Binder side chains at the interface between a nanobody and a DUF3892 domain-containing protein

Target, a DUF3892 domain-containing protein from Algoriphagus, possibly one domain of it: MTRLRILCCKKFQDSEQKIEITQVGGVNARGEKWAISTKDAVHGIQNGDYEFYIVHEFQELEVLVSEDPEKHLFARGLGYLHNLLEDLPDCP
Binder, the nanobody (VHH) from which the work starts: QVQLVESGGGLVQAGDSLRVSCAGSGFDFDSYDLGWFRQAPGKEREFVASITFVGVTFYADSVRGRFTISRDNAESMMYLQMNSLKPEDTAVYYCAALSFRDDDDEGTPRSAYWGQGTQVTVSS

Folding the sequences together gives this model.
């Protein structure tokens, strides 16, 4: 199991103002940049290959896969109602 | 022997600017996320701003557009530039540092450090 911190994401906002996370990325402990598609991240979580987290207000939040048929990544907590992945900056 | 030492607090008038600083020592400053929190009398400590070890910034809604966080890894310093100060910004400001683990960091506990605080008072 590889545990990685997500530092950035790529977002797509359609005409109905829905925000979709299409990629996630970060920097590992060795200083190496990584990025993967949401599809690959979902697959990695469900296979037990990866575990992802974010940090918001100095607290770790686990990144989970939604239960609906269109699998999405999300992190919620700290009293916020929205998906906190949406607050991450765009990946370079 | 880890230390975080805040400085630069004081008494100012509403609308003024003030810069507070945080000096870090005794740890690998470059690898830590850094942040500012504040606590007014009778209130819970609240998040103000943070900057990740790669330089990404976050702000509480109450300070966005008025406050700017920065870090200088060469000098092991973090700064908070506070513009357009309001009486509601009156608080003790604390710097904080937090390390994060990934898969290479087996068995190492998360480290969290806090400074002693510096008083900022904004008179109307």
């Amino acid at each position: 199991m590889t545990r990685l911190r997500i530092l950035c994401c790529k977002k797509f906002q359609d005409s109905e103002q829905k925000i979709e996370i299409t990629q996630v990325g970060g920097v590992n402990a060795r200083g190496e940049k990584w990025a993967i598609s949401t599809k690959d991240a979902v697959h990695g979580i469900q296979n037990g290959d990866y575990e992802f987290y974010i940090v918001h207000e100095f607290q770790e939040l686990e990144v989970l896969v939604s239960e609906d048929p269109e699998k999405h990544l999300f992190a919620r907590g700290l009293g916020y109602l929205h998906n906190l992945l949406e607050d991450l900056p765009d990946c370079p | 022997q880890v230390q975080l030492v805040e400085s630069g607090g004081g008494l100012v008038q509403a609308g003024d600017s003030l810069r507070v600083s945080c000096a870090g020592s005794g740890f690998d400053f470059d690898s830590y996320d850094l942040g500012w929190f504040r606590q007014a009398p009778g209130k819970e400590r609240e998040f103000v701003a943070s900057i990740t070890f790669v330089g990404v910034t976050f702000y509480a809604d109450s300070v966005r557009g008025r406050f700017t966080i920065s870090r200088d890894n060469a000098e092991s310093m973090m700064y908070l530039q506070m513009n357009s100060l309001k009486p509601e910004d009156t608080a003790v400001y604390y710097c904080a540092a937090l390390s994060f683990r990934d898969d290479d960091d087996e068995g190492t506990p998360r480290s969290a450090y806090w400074g002693q605080g510096t008083q900022v008072t904004v008179s109307s």

Nothing here is measured: structures and binding effects alike are a model's predictions. Residues are numbered sequentially along each chain shown, not by an antibody scheme.

The target site joins strands and loops. It offers basic residues (Arg3, Arg5), acidic ones (Glu57, Glu60), and a less polar surface around Phe58, Leu7 and Pro89. In the starting model, binder Asp33 in CDR1 forms a salt bridge with target Arg5 and packs on target Phe58, which also meets binder Phe37, Ala96 and Leu98. Framework Phe47 packs on Glu57, and in CDR2 Phe53 lies on Leu7 and Val56 on Pro89. In CDR3, Arg101 and Asp103 make backbone hydrogen bonds to Tyr53 and Arg3, Asp102 packs on Ala29, and Arg110 forms a salt bridge with Glu60.

1. The binder bearing aspartate in place of Thr52, proline in place of Leu98 and serine in place of Thr108 is predicted to stick to the target far worse than the working design, which is kept. Leu98 in CDR3 packs on target Phe58, Thr52 in CDR2 grazes Arg5, and Thr108 has no steady contact. The model cannot place the variant reliably, so its new contacts are unknown. Proline's rigid ring possibly disturbs the loop.

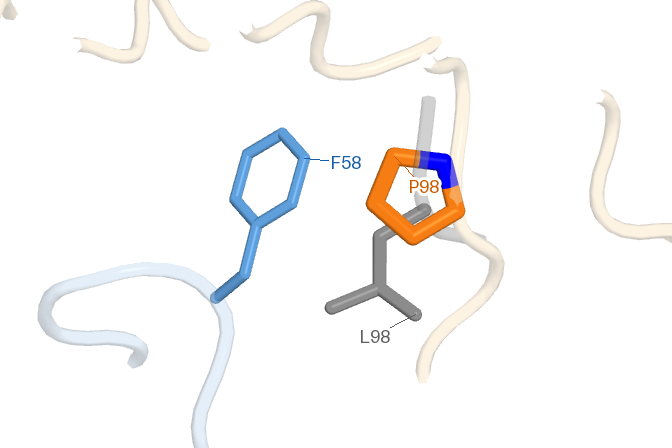
Close-up of proline in place of Leu98, with target Phe58; the old side chain is gray, the new one orange and the target blue. Only one of the repeated predictions is pictured each time, with dashes for its possible hydrogen bonds; a bond that most other predictions lack is treated as absent in the text.

2. The binder with lysine in place of Ser50 and tyrosine in place of Arg110 is, by prediction, a far weaker hit than the working design, which stands. Ser50 in CDR2 only brushes target Phe58, whereas Arg110 in CDR3 packs on Glu60 and forms a salt bridge with it. No dependable pose emerges for the variant. Tyrosine carries no positive charge to pair with Glu60, a likely part of the loss.

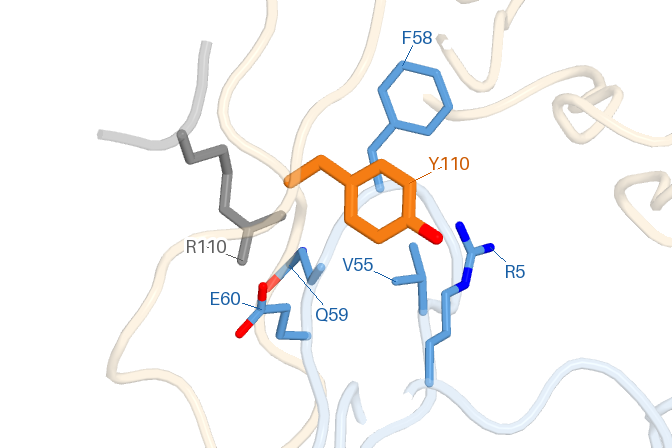
Close-up of tyrosine in place of Arg110, laid onto the earlier pose, with target Arg5, Val55, Phe58, Gln59 and Glu60.

3. Following tyrosine in place of Phe58, arginine in place of Leu98 and glutamate in place of Asp104, the complex with the target is predicted to be more stable, and all three mutations enter the working design. In CDR2, Phe58 merely skims target Asp87 and Leu88; Tyr58 packs on His56 and Glu57, and its side chain hydrogen-bonds to the backbone of Val55. Arg98 still packs on target Phe58, and Glu104 lightly touches Asn28, Ala29 and Arg30. Asp102 gains a side-chain hydrogen bond to the backbone of Arg5, while Arg110 no longer packs on Glu60. Tyrosine's added polar group plausibly helps, but the mutations are not separated.

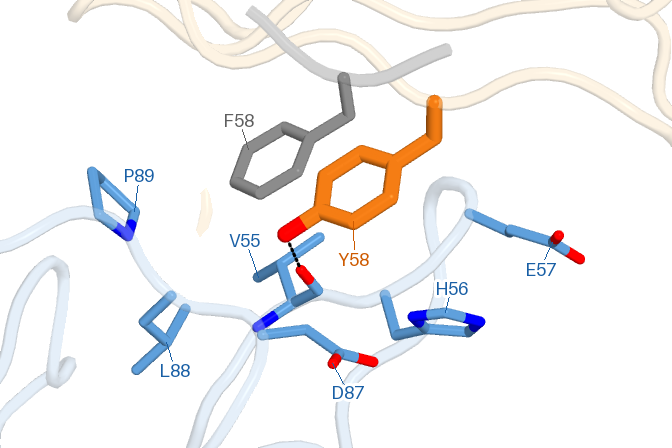
Close-up of tyrosine in place of Phe58, with target Val55, His56, Glu57, Asp87, Leu88 and Pro89.

4. Applied to this binder, threonine in place of Val56 and phenylalanine in place of Ser99 are together predicted to be detrimental to binding the target, and the working design is retained. Val56 in CDR2 packs on target Pro89, which Thr56 only grazes; residue 99 in CDR3 has no steady contact either way. Asp102 loses its hydrogen bond to the Arg5 backbone, yet Arg98, Phe100 and Arg101 gain contacts with Glu60, Arg5 and Asn28. The contacts therefore do not settle the cause.

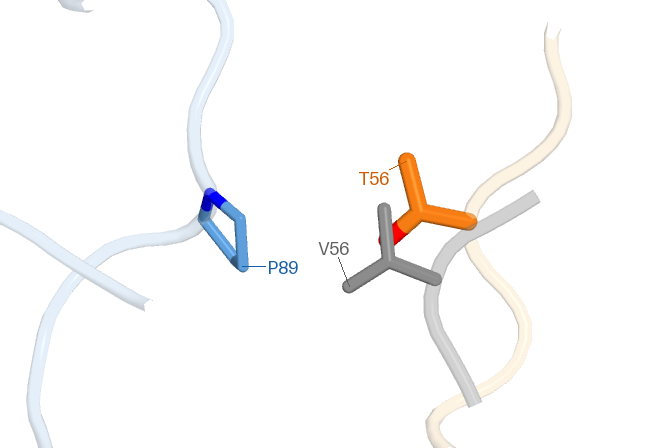
Close-up of threonine in place of Val56, with target Pro89.

5. It seems that tyrosine in place of Gly35, asparagine in place of Tyr58 and lysine in place of Asp103, when placed in the working design, are highly unfavorable to predicted binding; none is kept. Gly35 in CDR1 sits lightly by target Phe58, Tyr58 holds Val55, His56 and Glu57, and Asp103 in CDR3 packs on Thr2 and Arg3 and hydrogen-bonds to Arg3. The variant's pose is too uncertain to read. Lysine would bring positive charge towards Arg3, a probable source of repulsion.

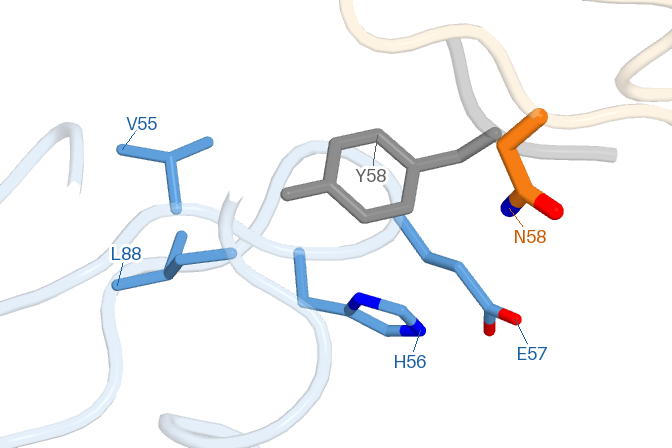
Close-up of asparagine in place of Tyr58, with target Val55, His56, Glu57 and Leu88.

6. Carrying tryptophan in place of Asp33, phenylalanine in place of Tyr58 and tyrosine in place of Glu104, the complex with the target is predicted to be far less stable than the working design, which remains. Asp33 pairs with target Arg5 and packs on Phe58, Tyr58 spans Val55 to Glu57, and Glu104 lightly touches Asn28, Ala29 and Arg30. What replaces these contacts cannot be modelled with confidence. Tryptophan is large and uncharged, so it presumably gives up the pairing with Arg5.

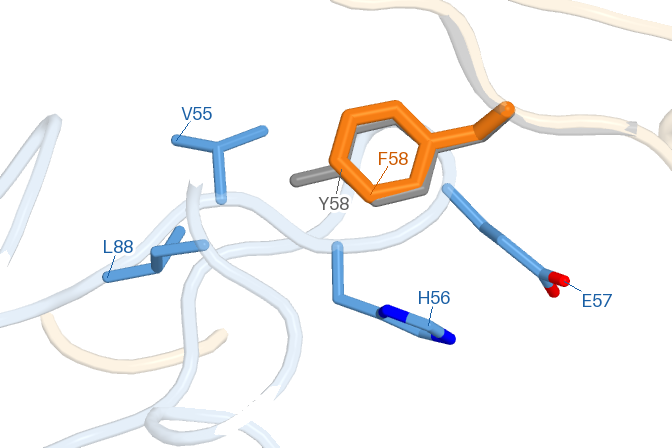
Close-up of phenylalanine in place of Tyr58, laid onto the earlier pose, with target Val55, His56, Glu57 and Leu88.

7. The binder bearing glutamine in place of Asp33, methionine in place of Phe100 and tryptophan in place of Glu104 is predicted to stick to the target far worse than the working design, which is unchanged. Besides the roles of Asp33 and Glu104 already described, Phe100 in CDR3 packs on target Val55, Phe58 and Glu60 and makes a backbone hydrogen bond to Tyr53. The variant's placement is unreliable. Glutamine is polar but neutral, so it probably cannot replace aspartate's charge opposite Arg5.

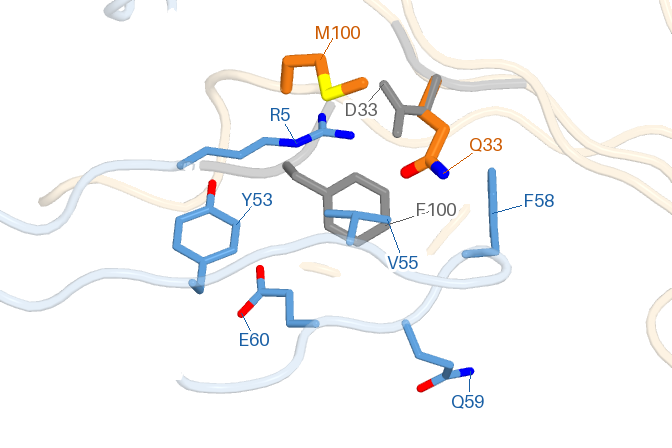
Close-up of methionine in place of Phe100 and glutamine in place of Asp33, laid onto the earlier pose, with target Arg5, Tyr53, Val55, Phe58, Gln59 and Glu60.

8. The binder with proline in place of Gly35, asparagine in place of Arg101 and tyrosine in place of Glu104 is predicted to be a far weaker hit than the working design, which carries on. Gly35 lies lightly against target Phe58, Arg101 hydrogen-bonds to Tyr53 through its backbone, and Glu104 lies near Arg30. Again the model commits to no pose. Tyrosine removes a negative charge near Arg30, which may contribute.

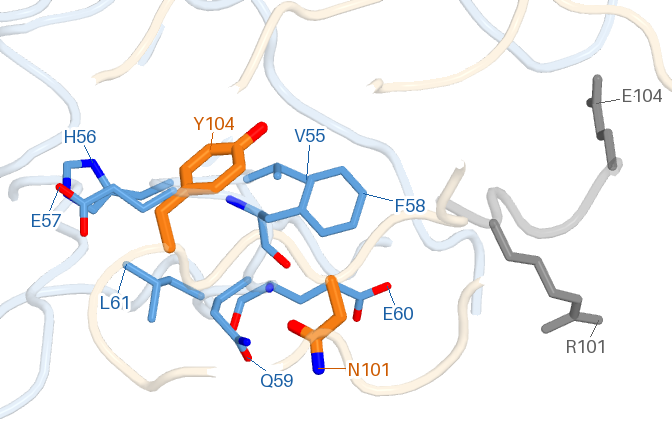
Close-up of tyrosine in place of Glu104 and asparagine in place of Arg101, laid onto the earlier pose, with target Val55, His56, Glu57, Phe58, Gln59, Glu60 and Leu61.

9. Following isoleucine in place of Asp33, leucine in place of Gly35 and threonine in place of Asp103, the complex with the target is predicted to be far less stable, and the working design stays. The mutations touch the Arg5 salt bridge, the light contact at target Phe58 and the hydrogen bonds to Arg3. The resulting arrangement is not resolved. Isoleucine is nonpolar and a poor match for charged Arg5, a reasonable but unisolated explanation.

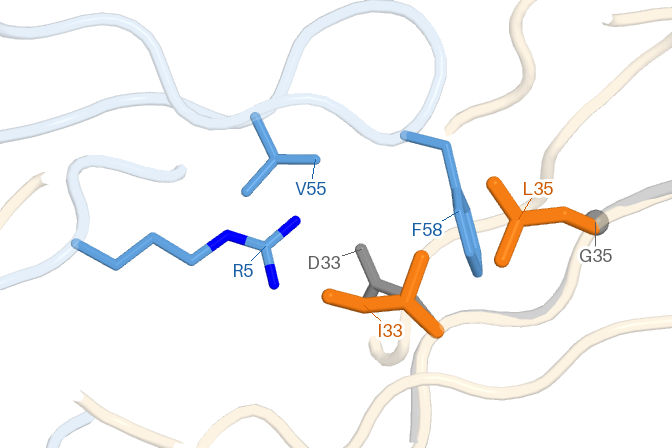
Close-up of isoleucine in place of Asp33 and leucine in place of Gly35, laid onto the earlier pose, with target Arg5, Val55 and Phe58.

10. Applied to this binder, threonine in place of Val56, threonine in place of Arg101 and arginine in place of Ala112 are together predicted to be beneficial for binding the target; all three are carried forward. Thr56 again only grazes target Pro89. In CDR3, Thr101 gives up the backbone hydrogen bond to Tyr53 but packs on Ala29, and Arg112 touches target Phe58 as lightly as Ala112 did. Arg98 also comes near like-charged Arg5. Compact threonine may suit small Ala29, though the contacts do not fully explain the gain.

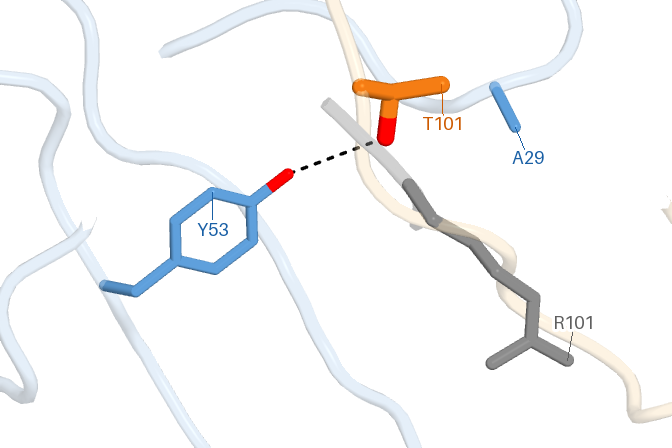
Close-up of threonine in place of Arg101, with target Ala29 and Tyr53.

11. It seems that phenylalanine in place of Tyr58, threonine in place of Ala96 and glutamate in place of Asp102, when placed in the working design, are highly unfavorable to predicted binding, and they are dropped. Phe58 keeps His56 but not Glu57, while Thr96 still packs on target Phe58. Asp102 has a salt bridge with Arg3 and contacts Tyr53; Glu102 instead meets Leu4, Asn28 and the backbone of Ala29. Framework Phe47 also leaves target Phe58. Glutamate keeps the charge but is longer, and the lost pairing with Arg3 may matter.

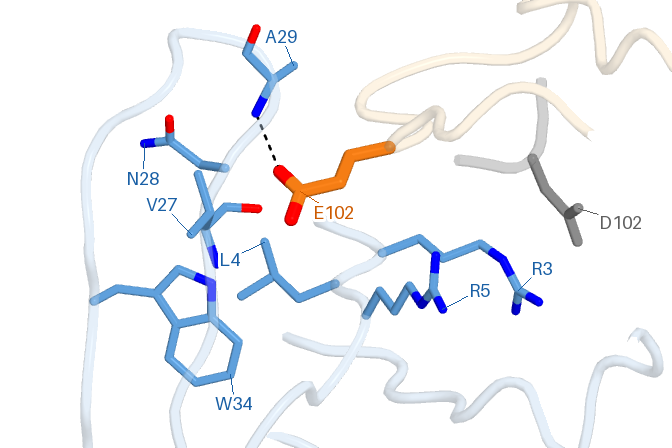
Close-up of glutamate in place of Asp102, the old binder laid onto the new pose, with target Arg3, Leu4, Arg5, Val27, Asn28, Ala29 and Trp34.

12. Carrying glycine in place of Asp103 and threonine in place of Ser111, the complex with the target is predicted to be more stable than the working design, and both mutations are adopted. In the current pose Asp103 has no steady contact; Gly103 makes a backbone hydrogen bond to target Arg3. Residue 111 contacts nothing steadily before or after, and Glu106 comes near like-charged Glu51. Having no side chain, glycine may let the loop approach Arg3 more closely.

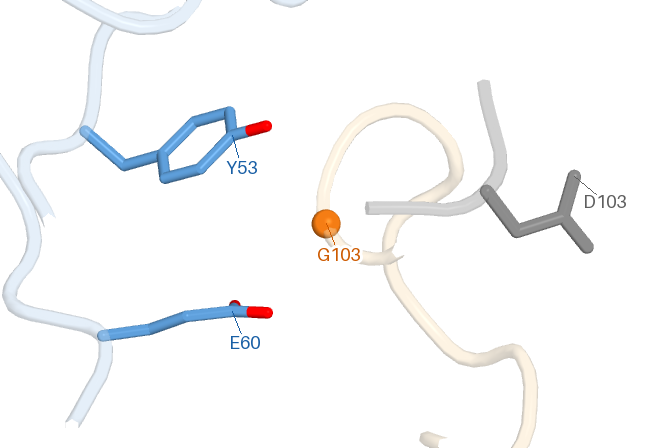
Close-up of glycine in place of Asp103, the old binder laid onto the new pose, with target Tyr53 and Glu60.

13. The binder bearing leucine in place of Gly35, glutamate in place of Ser50 and lysine in place of Glu104 is predicted to stick to the target far worse than the working design, which is kept. Ser50 now packs on target Phe58, beside which Gly35 lies lightly, and Glu104 packs on Ala29 with a side-chain hydrogen bond to its backbone. The variant has no trustworthy pose. Glutamate at position 50 would put a charge beside nonpolar Phe58, a plausible penalty.

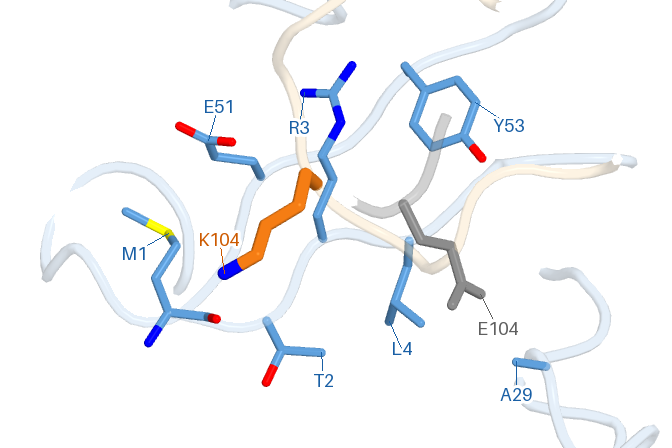
Close-up of lysine in place of Glu104, laid onto the earlier pose, with target Met1, Thr2, Arg3, Leu4, Ala29, Glu51 and Tyr53.

14. The binder with phenylalanine in place of Tyr58, serine in place of Thr101 and tyrosine in place of Arg112 is predicted to be a far weaker hit than the working design, which holds. Phe58 only skims His56, Asp87 and Leu88, and Ser101 loses Ala29. Tyr112 still packs on target Phe58 and adds a side-chain hydrogen bond to its backbone; Asp33 also packs there, but Gly103 loses its bond to Arg3. Serine is smaller than threonine, which may explain the lost Ala29 contact.

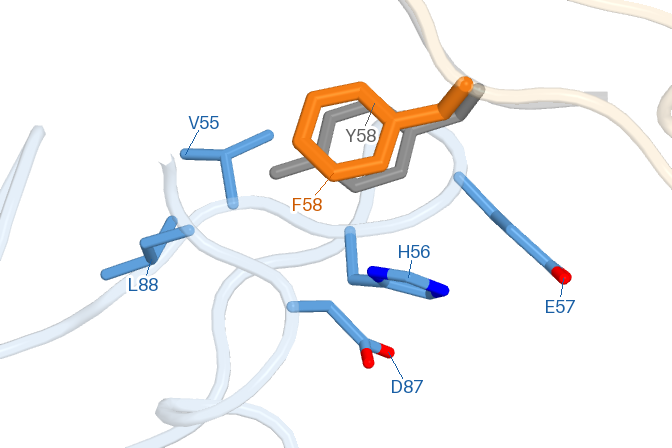
Close-up of phenylalanine in place of Tyr58, with target Val55, His56, Glu57, Asp87 and Leu88.

15. Following leucine in place of Phe53 and leucine in place of Tyr58, the complex with the target is predicted to be far less stable, so the working design is unaltered. Phe53 in CDR2 packs on target Leu7, which Leu53 merely grazes, while Leu58 still packs on His56 and Glu57. The pose shifts: Val54 reaches Leu7 and Phe100 reaches Arg5, but Arg98 leaves Val55. Both mutations remove an aromatic ring, and the smaller surface at position 53 may weaken the hold on Leu7.

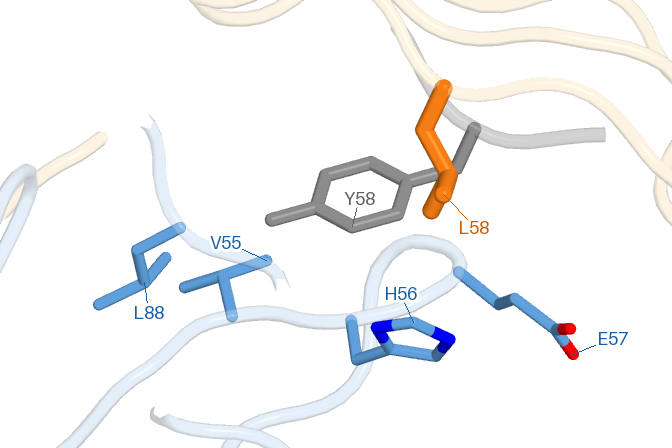
Close-up of leucine in place of Tyr58, with target Val55, His56, Glu57 and Leu88.

16. Applied to this binder, aspartate in place of Thr56, arginine in place of Glu104 and histidine in place of Arg112 are together predicted to be detrimental to binding the target, and none is retained. Asp56 still packs on Pro89, but Arg104 trades Ala29 for Arg3, and His112 only brushes target Phe58. The pose moves, costing Tyr58 its contacts with His56 and Glu57 and Gly103 its bond to Arg3. Arginine against Arg3 sets like charges together, a likely handicap.

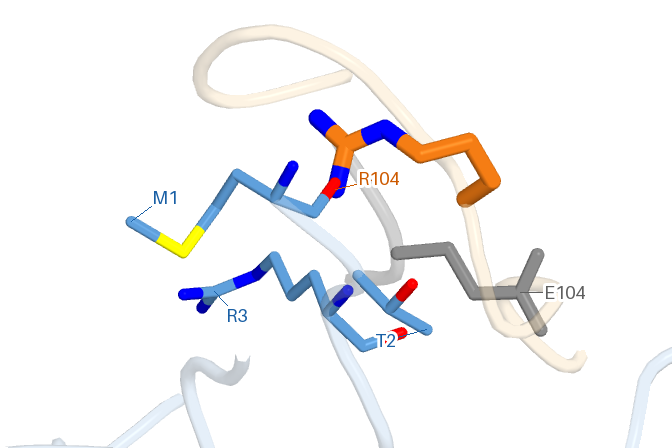
Close-up of arginine in place of Glu104, the old binder laid onto the new pose, with target Met1, Thr2 and Arg3.

17. It seems that phenylalanine in place of Tyr59, serine in place of Asp102 and lysine in place of Arg110, when placed in the working design, are highly unfavorable to predicted binding; the working design stands. Residue 59 grazes Glu57 either way. Ser102 gains hydrogen bonds to Arg3, Tyr53 and Glu60, but Lys110 loses the packing and salt bridge with Glu60, and Gly103 loses its bond to Arg3. Lysine keeps the positive charge, so charge alone is apparently not enough at position 110.

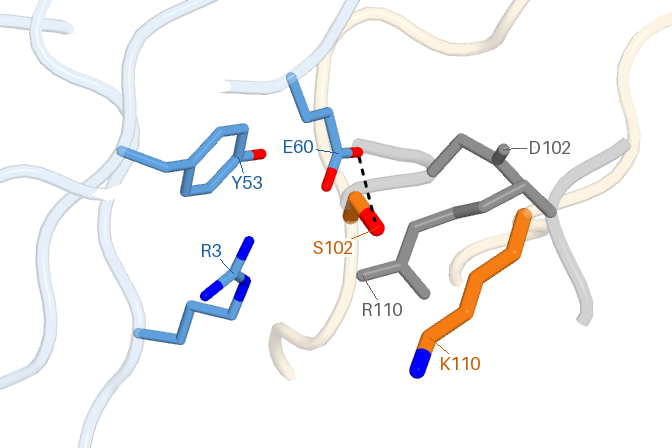
Close-up of serine in place of Asp102 and lysine in place of Arg110, with target Arg3, Tyr53 and Glu60.

The best design overall is the one reached with variant 12, predicted to bind far better than the starting binder: QVQLVESGGGLVQAGDSLRVSCAGSGFDFDSYDLGWFRQAPGKEREFVASITFVGTTYYADSVRGRFTISRDNAESMMYLQMNSLKPEDTAVYYCAARSFTDGEDEGTPRTRYWGQGTQVTVSS

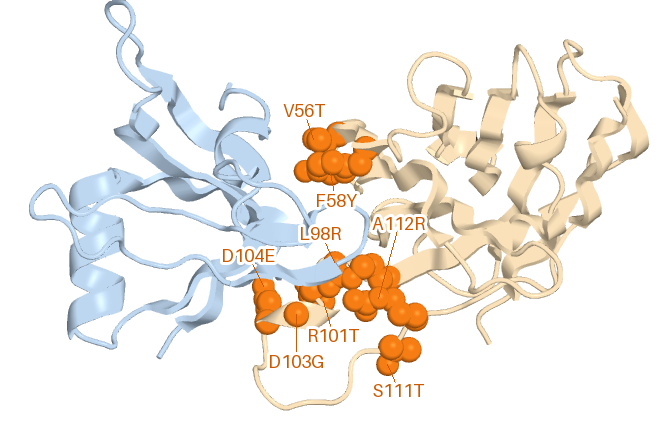
The whole final complex, target pale blue and binder pale orange, with the side chains that differ from the start as orange spheres.

What this target wants from a binder, as far as the predictions go, is a nonpolar center flanked by matched charges. Target Phe58 is the center, met by binder Phe37, Phe47, Ser50, Ala96, Arg98 and Arg112. The predictions favor a small, uncharged residue at position 50 and glycine at 35, where every larger side chain tried accompanies a large loss. They favor phenylalanine at 53 for Leu7 and tyrosine at 58 for His56 and Glu57.

For charge, they favor aspartate at 33 facing Arg5, arginine at 110 facing Glu60, and glutamate at 104 beside Ala29. Arginine at 98 now pairs with Glu60, and Glu106, never varied, pairs with Arg3. Aspartate at 102 also outranks the replacements tried, though it lies near Glu60. Compact threonine at 101 and glycine at 103 belong to the best design.

The predictions advise against proline at 98, positive charge at 104, and loss of the acid at 33. Most of these lessons come from mutations made together, so they remain tentative position by position. Position 56 is the clearest caution: threonine there appears in both a weaker and a stronger variant.